Mutations in a minibinder against a HIRAN domain

A tryptophan in a loop distinguishes this site on the HIRAN domain-containing protein of an Acidobacteriota bacterium, a surface otherwise rich in arginines. The binder is a helical protein of 91 residues. All structures and outcomes here are computed from models of the interface, not measured.

Target sequence: MREVVSGTPPWAGKARIELFGNRDVAIVGTSYHQDVLARIAGDALKRREHVAFTALIVPEPENPHDPNAVAVVADGLGPVGYFGRRDAVRYRAMAAELLRRRAVGACEAFLTGGWTDEATIGVRLEIEGPEDTAQQVRAHRA

Starting binder: GPKVNLIELDDIVLDAIEEIEEDLKKKIKKGDKEAQEDLYILYDFENNASPYFEAKDEKKSYKKILKVMKKYKKKMEDIDKLYKKVKKLVQ

Here is the predicted structure of the unmutated complex.
Amino acid sequence: MREVVSGTPPWAGKARIELFGNRDVAIVGTSYHQDVLARIAGDALKRREHVAFTALIVPEPENPHDPNAVAVVADGLGPVGYFGRRDAVRYRAMAAELLRRRAVGACEAFLTGGWTDEATIGVRLEIEGPEDTAQQVRAHRA
Amino acid sequence: GPKVNLIELDDIVLDAIEEIEEDLKKKIKKGDKEAQEDLYILYDFENNASPYFEAKDEKKSYKKILKVMKKYKKKMEDIDKLYKKVKKLVQ
Repeated sequence: MREVVSGTPPWAGKARIELFGNRDVAIVGTSYHQDVLARIAGDALKRREHVAFTALIVPEPENPHDPNAVAVVADGLGPVGYFGRRDAVRYRAMAAELLRRRAVGACEAFLTGGWTDEATIGVRLEIEGPEDTAQQVRAHRA
Repeated sequence: GPKVNLIELDDIVLDAIEEIEEDLKKKIKKGDKEAQEDLYILYDFENNASPYFEAKDEKKSYKKILKVMKKYKKKMEDIDKLYKKVKKLVQ
């Protein structure tokens, strides 16, 4: 039997541009990915430990619902959500620079939540504000 | 009372969350342990409210957001203030 050769995810094979900063950008749609996020978290969130992972920032200009859509992917594990509508607009310049370079962003992300009853696990990205993040992409040399 | 559309309500709530977070991070940088606990509460609130932002059914969405705020308003004064503000705007 042919295994799942992962069909090539849209982010596979693209250059990665490291993005960094101390502004926490909240990700939406994480409720649909709780199994993946719980695997990342293990028991650490209940102990209030910082749980970090590498997130990929993947513009989706062909998204039929929102051409500004920016997907967020846990490296090696799969999608975990999207930039919220407001943030997708605010970070358009970053997304445009990534698309021009046929690249994805890569940044540290961390998990939130799981500290109270009925809490869901969320994701925040450690990147700068929209202008500075776009400049980080522009300054990248292959 | 006066009504605003859902996008304006989303902006009001999201702007408030950003401001509260920035203030808490400043306090945390100065060593305020109570602010660290408040930041955990704020993130937990946001995660639970998040599914209801950008929803298609505007009135149902904000009733659910108010319900989430009601769970957290006793834990954090800034969420109580936001609850009262949003409750007036939805009525």

Each trial mutates the parent, the best design so far, and only improvements are carried forward. Residues belong to the binder unless assigned to the target.

Trial 1 combines Asp15Glu and Glu18Leu in helix 1, where both original residues form salt bridges with target Arg86 and Glu18 also reaches target Arg90. The pair is predicted to diminish binding sharply. No reliable pose emerges, though losing an acid beside two arginines is a plausible cause.

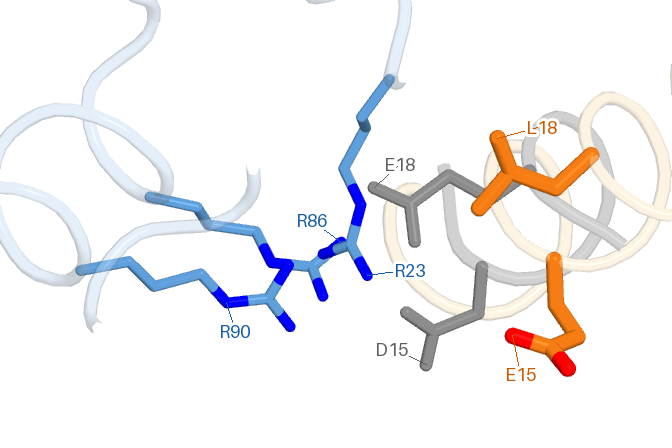
Asp15Glu and Glu18Leu near target Arg23, Arg86 and Arg90, with old side chains gray, new ones orange and target residues blue. These views use one predicted model apiece and draw its polar contacts as dashes; the text goes by what most predictions agree on, which may be fewer bonds.

In trial 2, Asp15Ser and Glu37Pro replace the salt-bridge partners of target Arg86 and Arg48, respectively. Predicted binding diminishes. Ser15 offers Arg86 only a hydrogen bond, while Pro37 has no lasting contact and may strain helix 2.

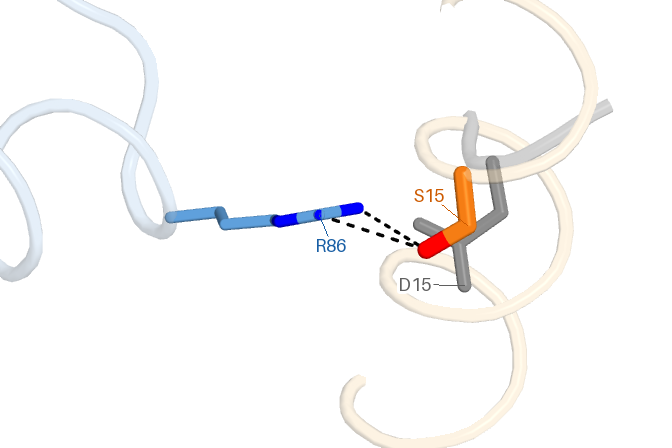
Asp15Ser beside target Arg86.

Trial 3 makes Ile7Thr and Leu14Pro in helix 1, where Ile7 grazes target Arg85 and Leu14 rests against target Arg86. These mutations are predicted to diminish binding. Thr7 loses touch with the target. Pro14 still meets Arg86, but lacks a backbone amide hydrogen and probably destabilizes the helix.

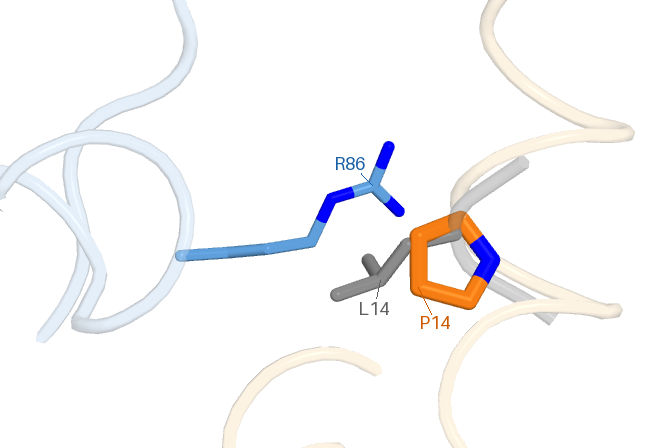
Leu14Pro beside target Arg86.

Trial 4 introduces Tyr40Glu and Asp44Ala in helix 2. Both original residues lie against target Trp115; Tyr40 also touches target Arg48, and Asp44 hydrogen-bonds to target Thr116. The model predicts a large boost in binding, and this design becomes the parent. Glu40 only brushes Trp115, Ala44 has no stable contact, and Glu37 loses its salt bridge, so contacts do not explain the gain. Relief of crowding, or removal of a charge pressed against the tryptophan, may contribute.

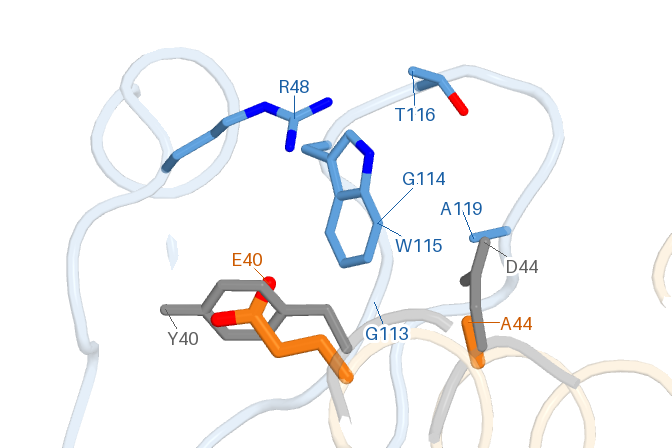
Tyr40Glu and Asp44Ala near target Arg48, Trp115 and Thr116.

Trial 5 pairs Glu46Gly with Pro51Asn in helix 2. Glu46 forms a salt bridge with target Arg124, and Pro51 lightly touches target Ser31. Binding is predicted to diminish greatly, and the binder finds no dependable pose. Glycine removes the arginine's partner and may loosen the helix.

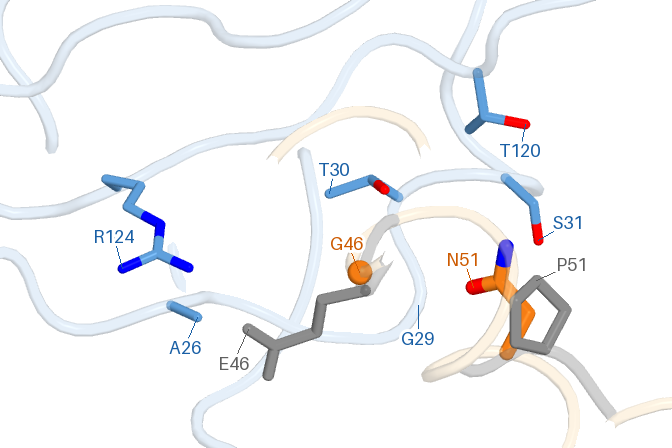
Glu46Gly and Pro51Asn near target Ala26, Ser31, Thr120 and Arg124.

Trial 6 tests Glu40Ile and Asn48Tyr, replacing residues that skim target Trp115 and the target's Glu118–Thr120 loop, respectively. The result is diminished predicted binding. Ile40 packs against Trp115, but Tyr48 finds no partner and Asp11 loses a salt bridge to target Arg85. Extra hydrophobic contact with the tryptophan appears insufficient to offset the other changes.

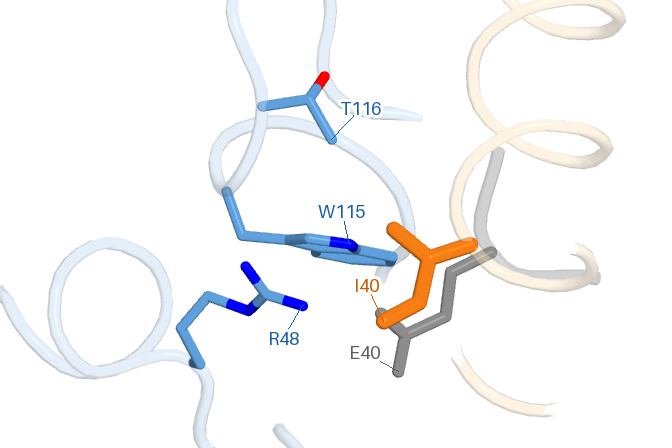
Glu40Ile near target Arg48, Trp115 and Thr116.

In trial 7, Asp15Glu accompanies Lys71Asn in helix 3. Asp15 pairs with target Arg86, and Lys71 with target Glu118. A steep drop in binding is predicted. The binder adopts a different pose, with Glu15 bridging target Arg86 and Arg90 and Asn71 out of contact. The longer acid may favor a poorer placement, although Asp15Glu is never tested alone.

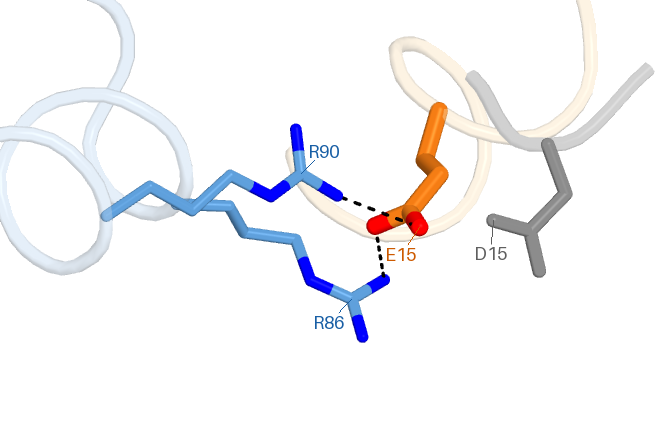
Asp15Glu beside target Arg86 and Arg90.

Trial 8 makes Glu46Leu and Glu54Ile in helix 2, replacing the salt-bridge partner of target Arg124 and a residue that grazes target Val28. Together they are predicted to diminish binding greatly. In an altered pose, Leu46 lies against target Ala26 and Ile54 makes no lasting contact. Arg124 probably needs a polar partner here.

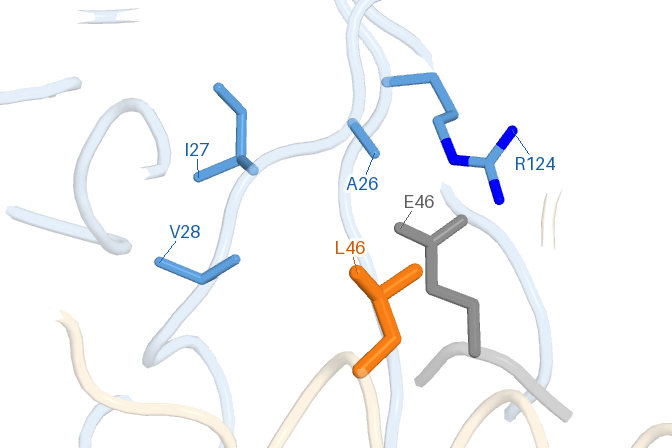
Glu46Leu near target Ala26, Val28 and Arg124.

Trial 9 combines Asn48Glu, beside the target's Glu118–Thr120 loop, with Tyr62Phe in helix 3. Asn48 touches the loop only lightly, and Tyr62 has no regular target contact. The pair is predicted to boost binding and is carried forward. Neither new residue engages the target steadily, but Ala44 now rests on target Trp115 and Lys71 leaves target Glu118. A subtle reseating may be responsible.

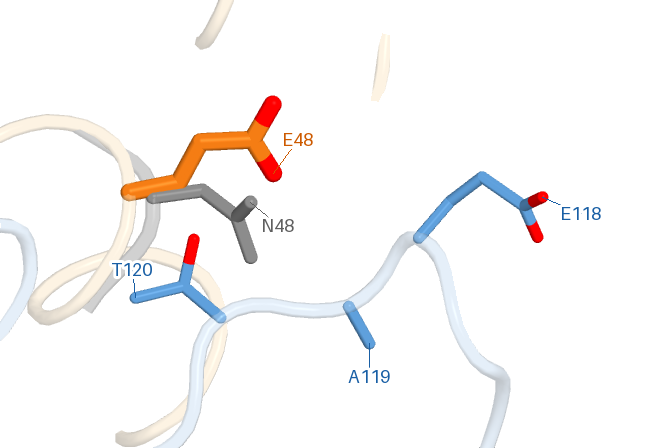
Asn48Glu near target Glu118, Ala119 and Thr120.

In trial 10, Glu46Gln changes the salt-bridge partner of target Arg124, and Lys71Val replaces a residue now out of contact. Predicted binding receives a boost, making this the parent. Gln46 hydrogen-bonds to Arg124, Val71 remains free of the target, and Glu48 gains hydrogen bonds to target Thr120, including its backbone. A neutral polar group evidently can serve Arg124, and the Thr120 bonds may supply the gain.

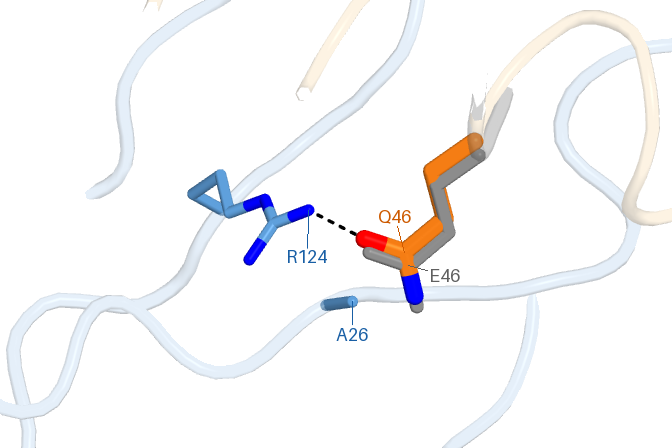
Glu46Gln near target Ala26 and Arg124.

Trial 11 introduces Asp11Glu and Pro51Met. Asp11 bridges target Arg85 and Arg86, while Pro51 brushes target Ser31. The model predicts diminished binding. Glu11 retains both bridges and Met51 makes only glancing contacts, but Asn47 no longer packs against target Thr120. The longer side chains may disturb the fit.

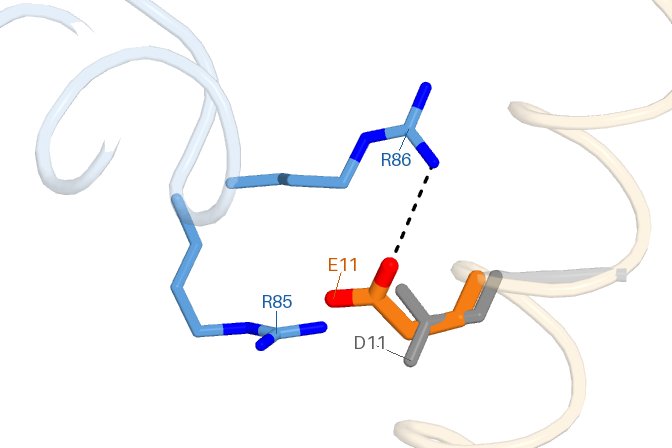
Asp11Glu beside target Arg85 and Arg86.

Trial 12 pairs Lys25Glu in helix 1 with Glu48Asp. Lys25 forms a salt bridge with target Asp24, and Glu48 hydrogen-bonds to target Thr120. Binding is predicted to diminish. Asp48 preserves those hydrogen bonds, whereas Glu25 places a negative charge beside Asp24, making repulsion the likelier cause.

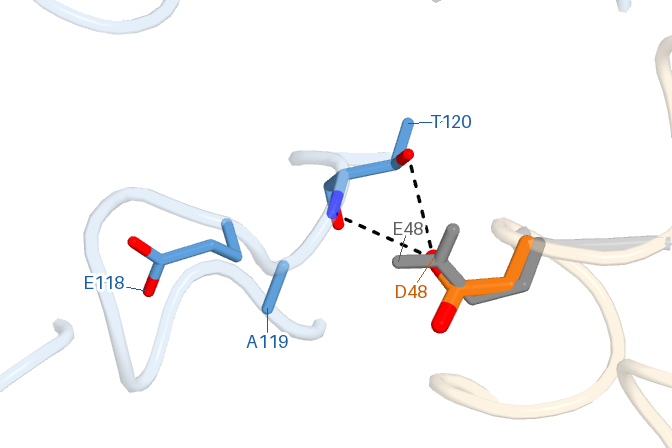
Glu48Asp near target Glu118, Ala119 and Thr120.

Trial 13 applies Ala44Gly and Gln46Pro to residues that contact target Trp115 and Arg124, respectively. Predicted binding diminishes severely, with no trustworthy pose. Both replacements tend to destabilize helices, and both remove an interacting group.

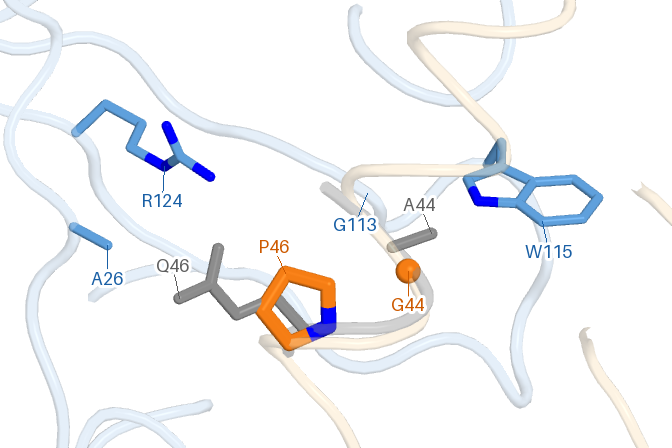
Ala44Gly and Gln46Pro near target Ala26, Trp115 and Arg124.

Trial 14 makes Lys25Gln and Asn47Tyr. Lys25 pairs with target Asp24; Asn47, in helix 2, hydrogen-bonds to target Thr112, including its backbone, and rests against target Thr120. The mutations are predicted to diminish binding sharply. The pose shifts, Gln25 disengages, Tyr47 meets Asp24, and the salt bridges from Asp10 to target Arg85 and Glu21 to target Arg124 disappear. Tyrosine is probably too bulky for the asparagine's niche.

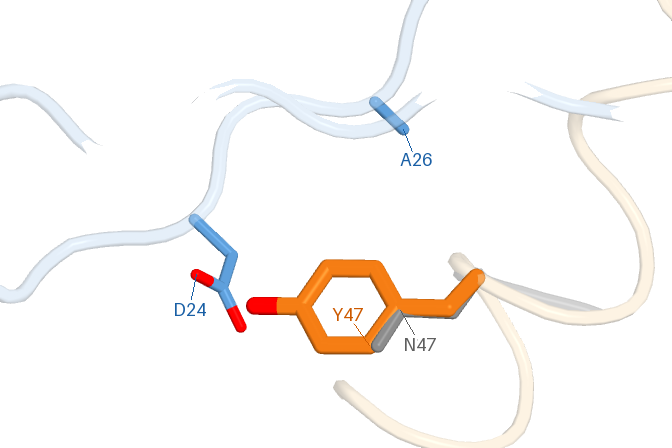
Asn47Tyr near target Asp24 and Ala26, with the parent superimposed on the mutant's pose.

In trial 15, Lys25Asp and Pro51Thr replace the partner of target Asp24 and a light contact with target Ser31. This combination is predicted to diminish binding. Thr51 keeps the light contact, but Asp25 has none, which points to the lost salt bridge.

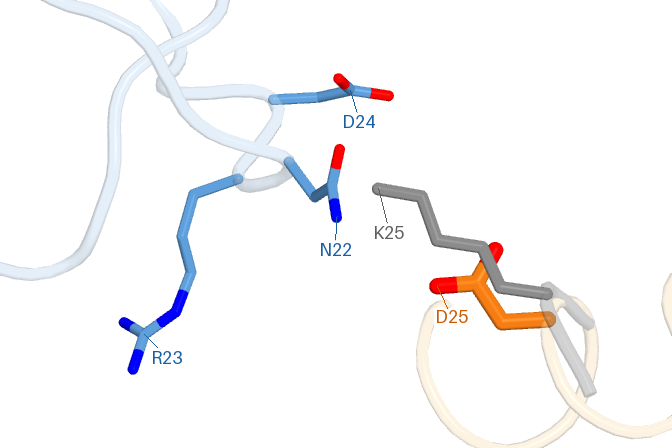
Lys25Asp near target Asn22, Arg23 and Asp24.

Trial 16 combines Lys25Ala and Gln46Leu, at the residues facing target Asp24 and Arg124. A large loss of binding is predicted. No credible pose remains, perhaps because neither replacement can make a polar side-chain interaction.

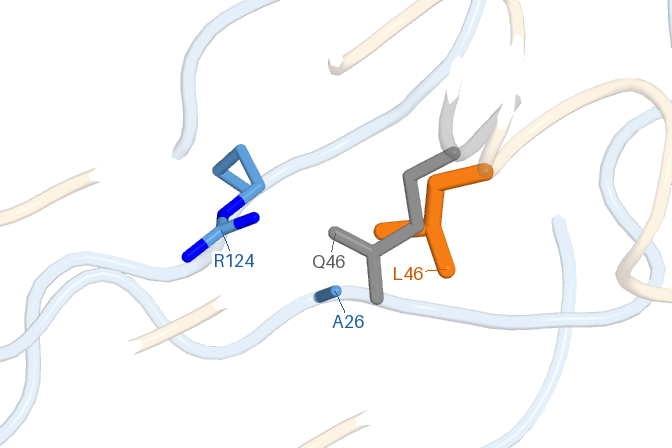
Gln46Leu near target Ala26 and Arg124.

Trial 17 tests Asp10Glu and Glu37Gln, whose original residues form salt bridges with target Arg85 and Arg48, respectively. Predicted binding is essentially unchanged, and the parent stays. Glu10 keeps its bridge while Gln37 loses contact, suggesting that the bridge at position 37 is dispensable.

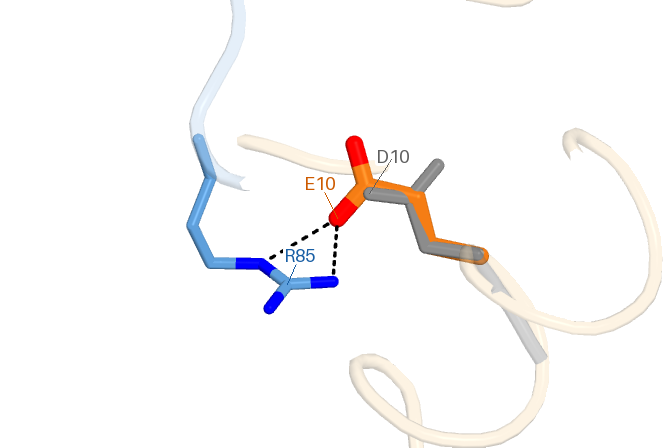
Asp10Glu beside target Arg85.

The best design is that of trial 10, carrying Tyr40Glu, Asp44Ala, Glu46Gln, Asn48Glu, Tyr62Phe and Lys71Val. It is predicted to bind far better than the starting binder, with a confidently modelled interface in which Glu40 now pairs with target Arg48 and packs against target Trp115.

Final binder: GPKVNLIELDDIVLDAIEEIEEDLKKKIKKGDKEAQEDLEILYAFQNEASPYFEAKDEKKSFKKILKVMKVYKKKMEDIDKLYKKVKKLVQ

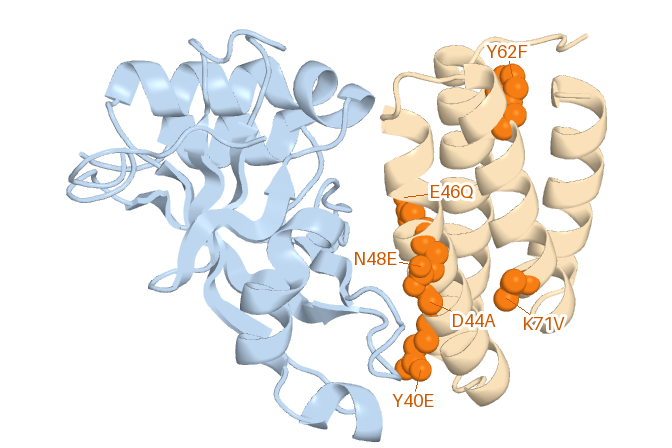
The final complex, with the target pale blue, the binder pale orange and side chains that differ from the start shown as orange spheres.

Because mutations come in pairs, preferences at single positions remain inferences. Along helix 1, the predictions favor acids at 10, 11, 15 and 18 facing target Arg85, Arg86 and Arg90, with aspartate retained at 11 and 15 and leucine at 14. Glu21 pairs with target Arg124, and position 25 favors a positive charge opposite target Asp24.

Along helix 2, they favor Glu40 and a small Ala44 beside target Trp115, with Tyr43 lying across target Phe110, Thr112 and Arg124. Hydrogen bonds come from Gln46 to target Arg124, Asn47 to target Thr112, and Glu48 to target Thr120. Positions 10 and 37 appear more tolerant. The predictions disfavor new prolines or glycines in the contacting helices, leucine at 18 or 46, an acid at 25, aromatic bulk at 47 or 48, and replacement of Pro51.